# Design review: a nanobody against an antibiotic biosynthesis monooxygenase

This site asks a binder to cover exposed hydrophobic side chains while also satisfying the charged groups and backbone hydrogen-bonding partners beside them. It lies on an antibiotic biosynthesis monooxygenase from Actinomycetota, where a helical surface meets a loop and a strand. The binder is a 126-residue nanobody that approaches with all three of its binding loops, CDR1, CDR2 and CDR3. All structures and binding outcomes here are computed, not measured.

Target sequence: MSLVVVAHIRAKEGQEAALEEALSALVLASHDEEGCIAYALHRNVEDPRDFSTVEQWASPEAIGAHFETDHLQAVLARAEELLDGAPDIRTYAAIPVGGEKGAL

Starting nanobody: QVQLQESGGGLVQAGGSLTLSCAVSGLTSNVNFLGWFRQAPGKEREFVAAILRIAGKPYYTDSVKGRFTISRDNAKNTVFLQMNSLKPEDTAVYYCAATEDLLLPRLARPGVWDYWGQGTQVTVSS

This is the structural model for those sequences.
Amino acid sequence: MSLVVVAHIRAKEGQEAALEEALSALVLASHDEEGCIAYALHRNVEDPRDFSTVEQWASPEAIGAHFETDHLQAVLARAEELLDGAPDIRTYAAIPVGGEKGAL
Amino acid sequence: QVQLQESGGGLVQAGGSLTLSCAVSGLTSNVNFLGWFRQAPGKEREFVAAILRIAGKPYYTDSVKGRFTISRDNAKNTVFLQMNSLKPEDTAVYYCAATEDLLLPRLARPGVWDYWGQGTQVTVSS
């Protein structure tokens, strides 16, 4: 069953543009993964240091495969440079309500 | 605060099986791996297994692959280590651990794990 992952990623002060660039490249590379249904990047409108991804994956196995990719591990290796603390990452199963407007 | 408590250790004959449990409380969404380390007498603490919290992907040190299985019951916040085909060299204190680290190559480093249990003794007799 498909799963939704929501991550909250906070940039170190002064690293907002660099993190956005790294996350944007990560998004593009992630779209090529077989199990990636959607991977979208967002910035908090009230805090330029605060980003989120909303992702949809075909299975838990696809999420596991994503964590093993070079493109994700390369971004994570820059965490001490770019991030203020560990990301908050949560996985959700859909509760289908309302047809197309309740679907991602 | 994340707290970890192991149980299920004991004495077992070589070739036997044992299941360790780790009760986890205070888990946060910043914790990315849960896992097991072990420490034999006179040796450093060594990595045994880890499970990726968000997806359940397991990782193992080579010496336990095919014999040990890490799993998690998300509803009960419990991590398990099923140990089959036990050998005398598996004798150690086993520790449950958790980390906020995300880097796969660093999983084997005890110093990157943020939270530790008290340990449970496993003794495998020949």

Numbering runs sequentially along each chain and follows no antibody scheme. Substitutions are always in the binder, and each mutant is compared with the parent sequence, meaning the best design up to that point.

## CDR2 at the helical surface, CDR1 at the loop

K57N replaces a CDR2 lysine that forms a salt bridge with target E68. Predicted binding holds steady, and the parent sequence keeps lysine. The asparagine hydrogen-bonds to target E68 and to the backbone of G64, which may compensate for the missing charge pair. Elsewhere, binder R106 gains a salt bridge with target E80, while binder I54 loses its backbone hydrogen bond to target T91.

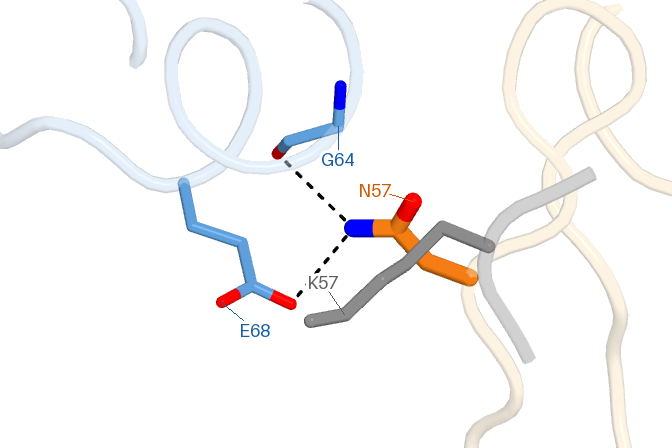
K57N beside target G64 and E68, with the old side chain in gray, the new one in orange and target residues in blue. These views use one predicted model apiece and draw its polar contacts as dashes; the text counts only contacts that most of the models share.

N30T changes a CDR1 asparagine that hydrogen-bonds to the backbone of target A86 and P87. Taken alone, this mutant is predicted to bind more tightly than the parent sequence, and it is carried forward. Threonine gives up those bonds and rests against target A86 and D88. A compact, branched side chain may suit this spot better than an amide that must shed water to bond.

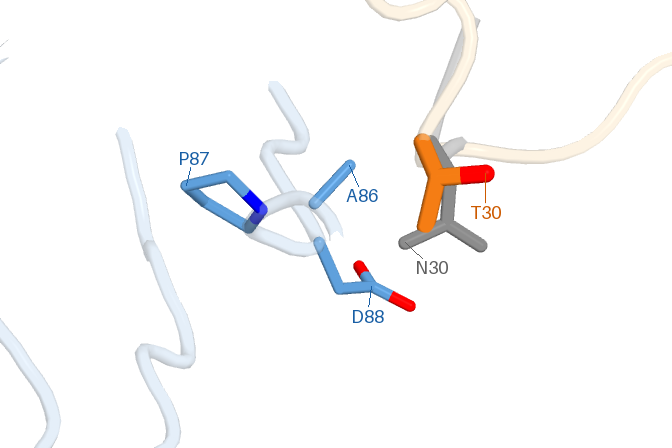
N30T with target A86, P87 and D88.

L52F puts an aromatic ring in place of the CDR2 leucine lying against target F67. The modelled hold on the target is looser, so leucine stays. Phenylalanine still meets F67, but binder T30 loses contact with target A86, and the bond from binder I54 to target T91 disappears. The larger side chain probably shifts how the loops sit.

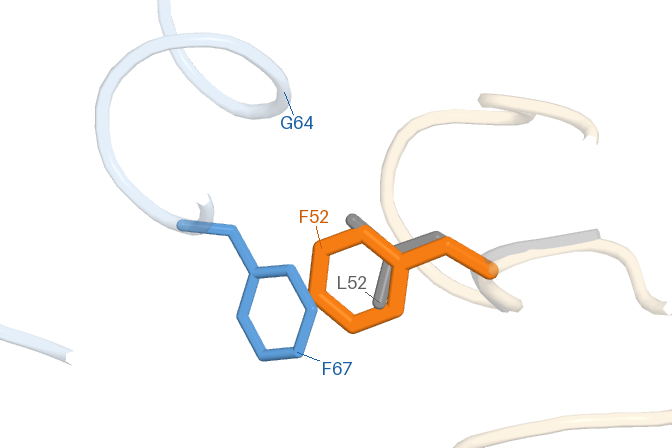
L52F with target G64 and F67.

N32Q lengthens a CDR1 side chain that only grazes target I89. Computed binding comes out stronger than for the parent sequence, and Q32 is kept alongside T30. Glutamine hydrogen-bonds to the backbone of target P87, suggesting that the extra methylene brings the amide within reach of a partner.

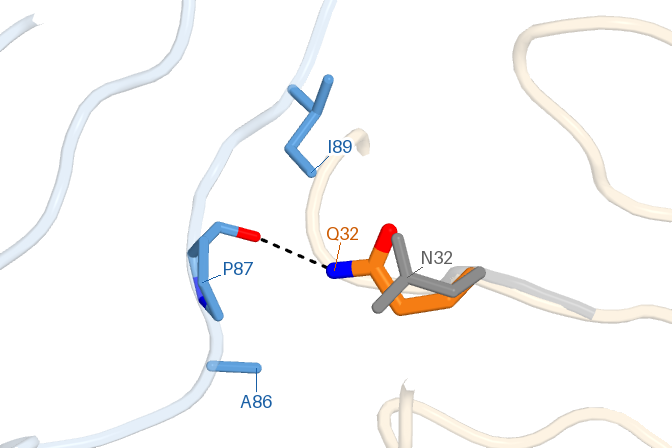
N32Q with target A86, P87 and I89.

## CDR3, CDR2 and the target helices

V112I enlarges a CDR3 residue that has no persistent contact with the target. Binding is essentially level in the model, and the parent sequence is unchanged. Isoleucine finds no lasting contact either, consistent with a position outside the interface.

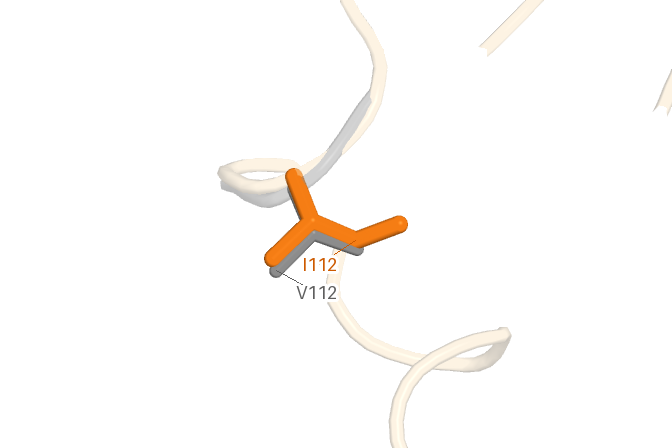
V112I, with no target residue near enough to be drawn.

A55R places a long, charged side chain where a CDR2 alanine sits against target I63. On its own, this substitution is expected to weaken binding greatly, and it is set aside. Arginine lies against target P60 instead. Binder Y59 gains contact with target E68, but binder I54 loses its backbone bond to target T91. The likely trouble is that arginine cannot fit the close approach that alanine allows.

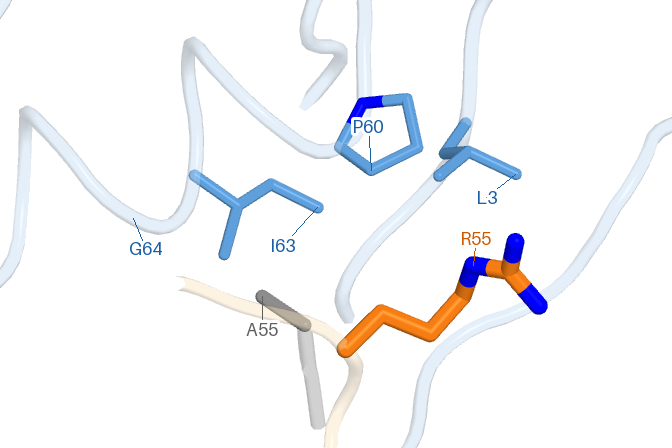
A55R with target L3, P60, I63 and G64.

K57H/L102I/L104F/R106E alters CDR2 and CDR3 together. In the parent sequence, K57 touches target G64 and pairs with E68, while binder R106 pairs with target E80. Binder L102 covers target F67, L76 and P87, and binder L104 meets target F67, E68 and Q73. The predicted effect is a looser hold, and none of the substitutions is kept.

The salt bridges vanish, with H57 retaining only target G64 and E106 making no stable contact. Binder I102 loses target P87 but gains a backbone bond to Q73, while binder F104 leaves target F67. New contacts from binder A55 to target P60 and binder Y59 to target E68 apparently do not compensate. Lost charge pairing and poorer hydrophobic fit are both plausible causes, and this mutant cannot separate them.

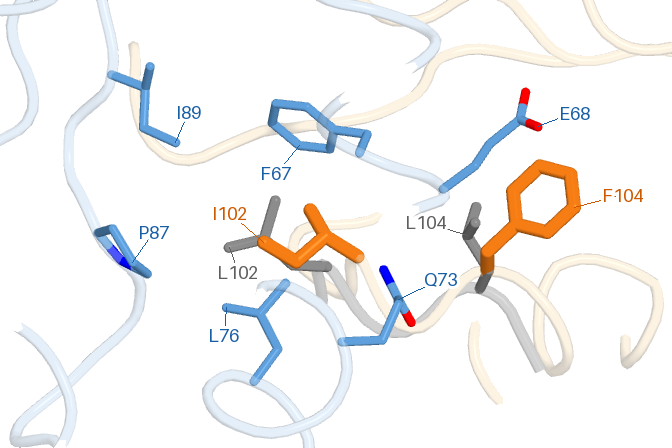
L102I/L104F with target F67, E68, Q73, L76, P87 and I89.

## The target strand and its neighbors

I54V trims a CDR2 residue that contacts target I63 and I89 and bonds through its backbone to target T91. Predicted binding comes out about equal to that of the parent sequence, which retains isoleucine. Valine preserves the I89 contact and the T91 bond while exchanging I63 for target F67, apparently an even trade of hydrophobic surface.

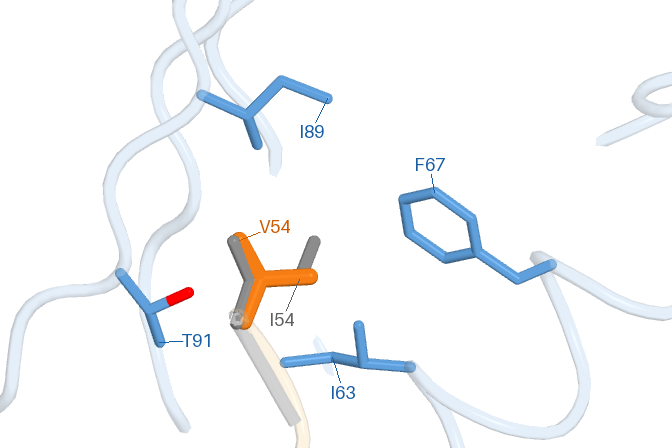
I54V with target I63, F67, I89 and T91.

S29R replaces a CDR1 serine that touches and hydrogen-bonds to target R90, and whose backbone pairs with that of target I89. Binding drops in the model, so serine remains. Arginine keeps the backbone pairing and forms a salt bridge with target D88, but it also brings positive charge close to R90. That repulsion may outweigh the new attraction.

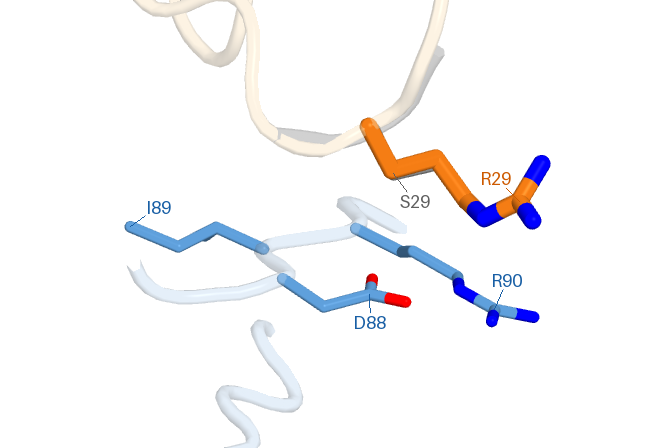
S29R with target D88, I89 and R90.

V31I adds a carbon to a CDR1 side chain with no sustained target contact. By itself, the mutant may well bind as tightly as the parent sequence, according to the prediction, and it is not adopted. Isoleucine also stays clear of the target, which probably explains the indifference.

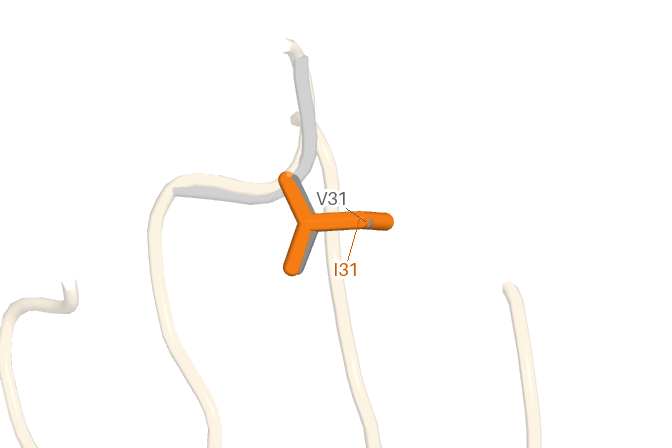
V31I, with no target residue close enough to show.

L52Y substitutes tyrosine for the leucine against target F67. The computed hold is far looser, and leucine is retained. Tyrosine still touches F67, but the bonding along the strand rearranges. Binder Q32 moves from target P87 to I89, binder R53 loses its bond to the I89 backbone, and binder I54 touches target T91 without bonding to it. As with phenylalanine, a bulky ring seems to displace the surrounding loops, and the hydroxyl may add a polar penalty.

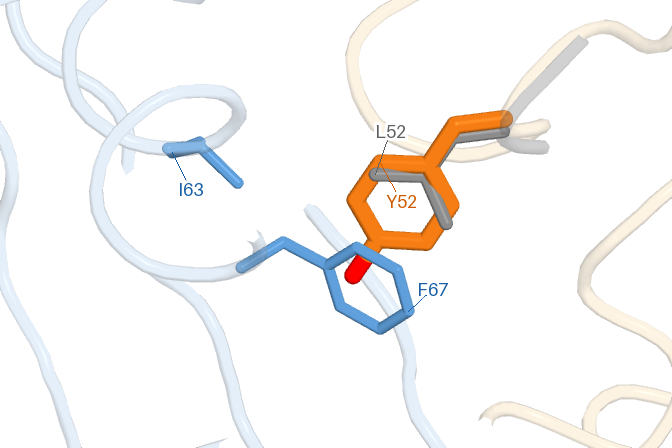
L52Y with target I63 and F67.

T30N restores the starting residue where threonine rests against target A86 and D88. Modelled binding comes out weaker than for the parent sequence, so T30 stays. Asparagine recovers its bonds to the backbone of target A86 and P87. The preference for threonine thus persists with binder Q32 present, supporting the inference that fit matters more here than those hydrogen bonds.

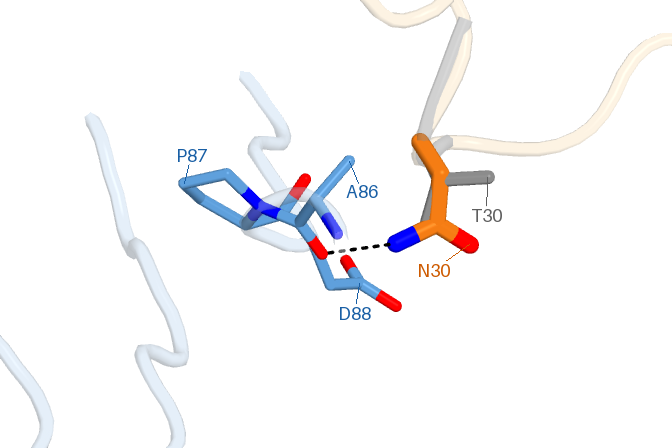
T30N with target A86, P87 and D88.

## The hydrophobic patch and its periphery

V31I/I54V/V112I/W113Y combines three previously tested substitutions with an aromatic exchange in CDR3. Of the old residues, only I54 consistently meets the target, at I63, I89 and T91. Predicted binding rises, and all four substitutions enter the parent sequence.

Binder V54 again contacts target F67 and I89 and keeps the T91 bond, while the other three new residues make no lasting contact. Binder K57 and Y59 now lie against target E68. Since V31I, I54V and V112I are each neutral alone, the gain could come from W113Y or from the combination. W113Y is not tested separately, and the contacts do not settle the cause.

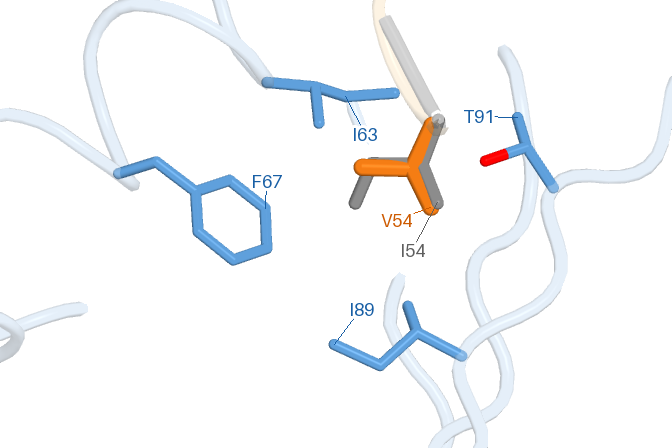
I54V with target I63, F67, I89 and T91.

L52D puts a carboxylate in place of the leucine touching target F67. Taken alone, it is predicted to bind much less tightly than the parent sequence, and it is discarded. Aspartate remains against F67, but binder L102 loses contact with that ring and binder V54 loses its bond to target T91. Burying charge on a hydrophobic surface is probably costly. Together with the aromatic mutants, this suggests that position 52 needs both leucine's shape and its nonpolar character.

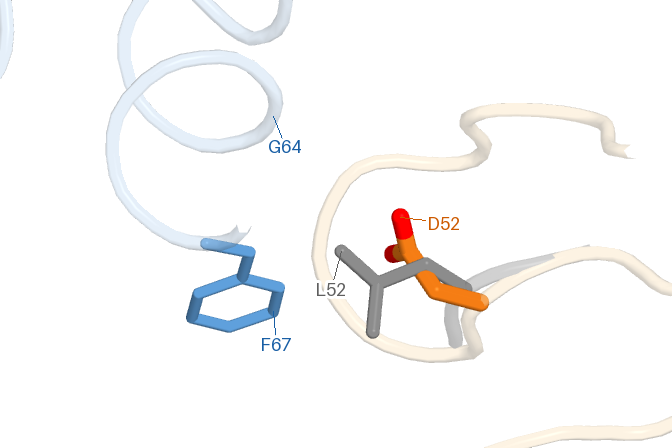
L52D with target G64 and F67.

S29A/R53K/L102F/L103E spans all three loops. Binder S29 bonds to target I89 and R90, and binder R53 to the I89 backbone. Binder L102 contacts target F67, L76 and Q73, and binder L103 covers target L76 and A77. The expected hold is much looser, and the parent sequence stands.

Alanine keeps the backbone pairing but loses the R90 hydrogen bond, while lysine and glutamate only brush the target. Phenylalanine reaches further, to target A79 and P87, and binder V54 adds target V5 and I63. However, the backbone bonds from CDR3 to target Q73 are gone, as is the packing of binder Y59 against target E68. Lost hydrogen bonds and a charge at a nonpolar position may outweigh the added surface, though no single substitution can be blamed.

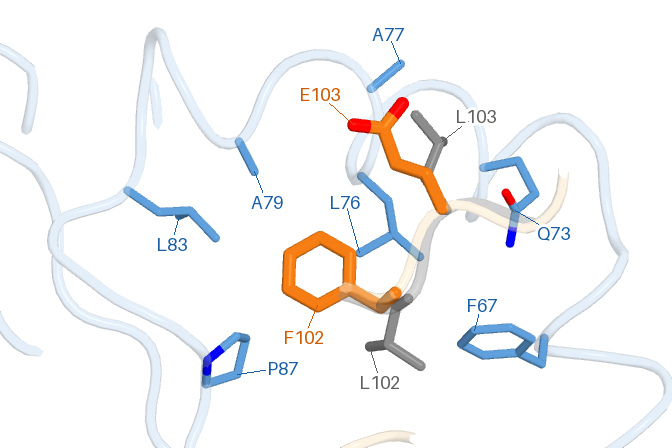
L102F/L103E with target F67, Q73, L76, A77, A79, L83 and P87.

L52S/V54K/L104F/P105R changes two residues each in CDR2 and CDR3. Binder L52 and V54 share target F67, with V54 also meeting target I89 and T91. Binder L104 contacts target E68 and Q73, and binder P105 skims Q73. Predicted binding comes out far weaker than for the parent sequence, and the mutant is dropped. No reliable bound arrangement emerges, so its contacts cannot be described. Making both CDR2 positions polar could plausibly disrupt the patch, but the CDR3 substitutions may contribute too.

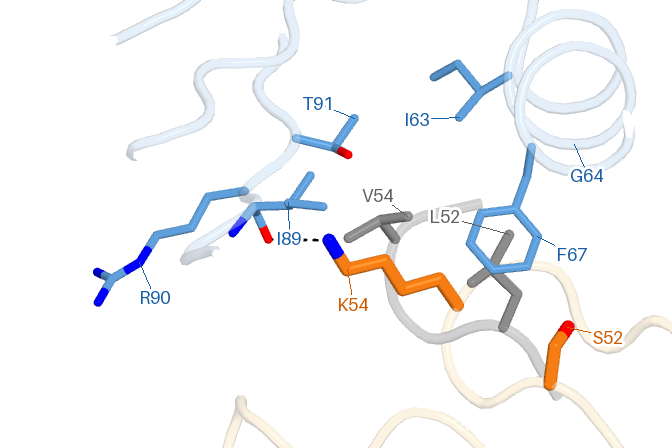
L52S/V54K with target I63, G64, F67, I89, R90 and T91.

## The whole interface

The best design is N30T/V31I/N32Q/I54V/V112I/W113Y. It is predicted to bind far better than the starting nanobody, and its interface is modelled with confidence.

Final sequence: QVQLQESGGGLVQAGGSLTLSCAVSGLTSTIQFLGWFRQAPGKEREFVAAILRVAGKPYYTDSVKGRFTISRDNAKNTVFLQMNSLKPEDTAVYYCAATEDLLLPRLARPGIYDYWGQGTQVTVSS

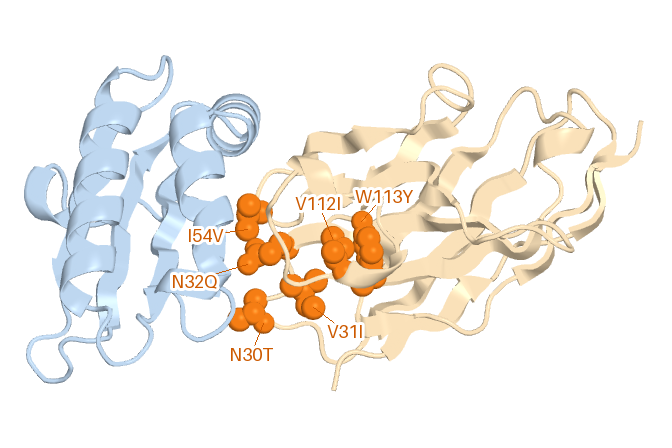
The final complex, with the target in pale blue, the binder in pale orange and side chains that differ from the start as orange spheres.

The predictions favor modestly sized aliphatic side chains over the hydrophobic patch. That means leucine at binder position 52 against target F67, valine or isoleucine at 54 against target I89, and alanine at 55 against target I63. Binder leucines 102 to 104 extend the contact over target Q73, L76 and A77, although their replacements are tested only in groups.

Along the target loop and strand, the predictions favor serine at binder position 29, threonine at 30 and glutamine at 32, with binder R53 bonding to the target I89 backbone. Target E68 is served by binder Y59 and a polar partner at 57, where lysine and asparagine perform about equally. The backbone bond from binder position 54 to target T91 is worth watching: several mutants with weaker predicted binding lose it, although the neutral K57N does too.

The choices to avoid, on these predictions, are aromatic or acidic residues at binder position 52 and arginine at 29 or 55. An added salt bridge or hydrogen bond does not guarantee better predicted binding here, so each should be judged together with the neighboring charges and the space available.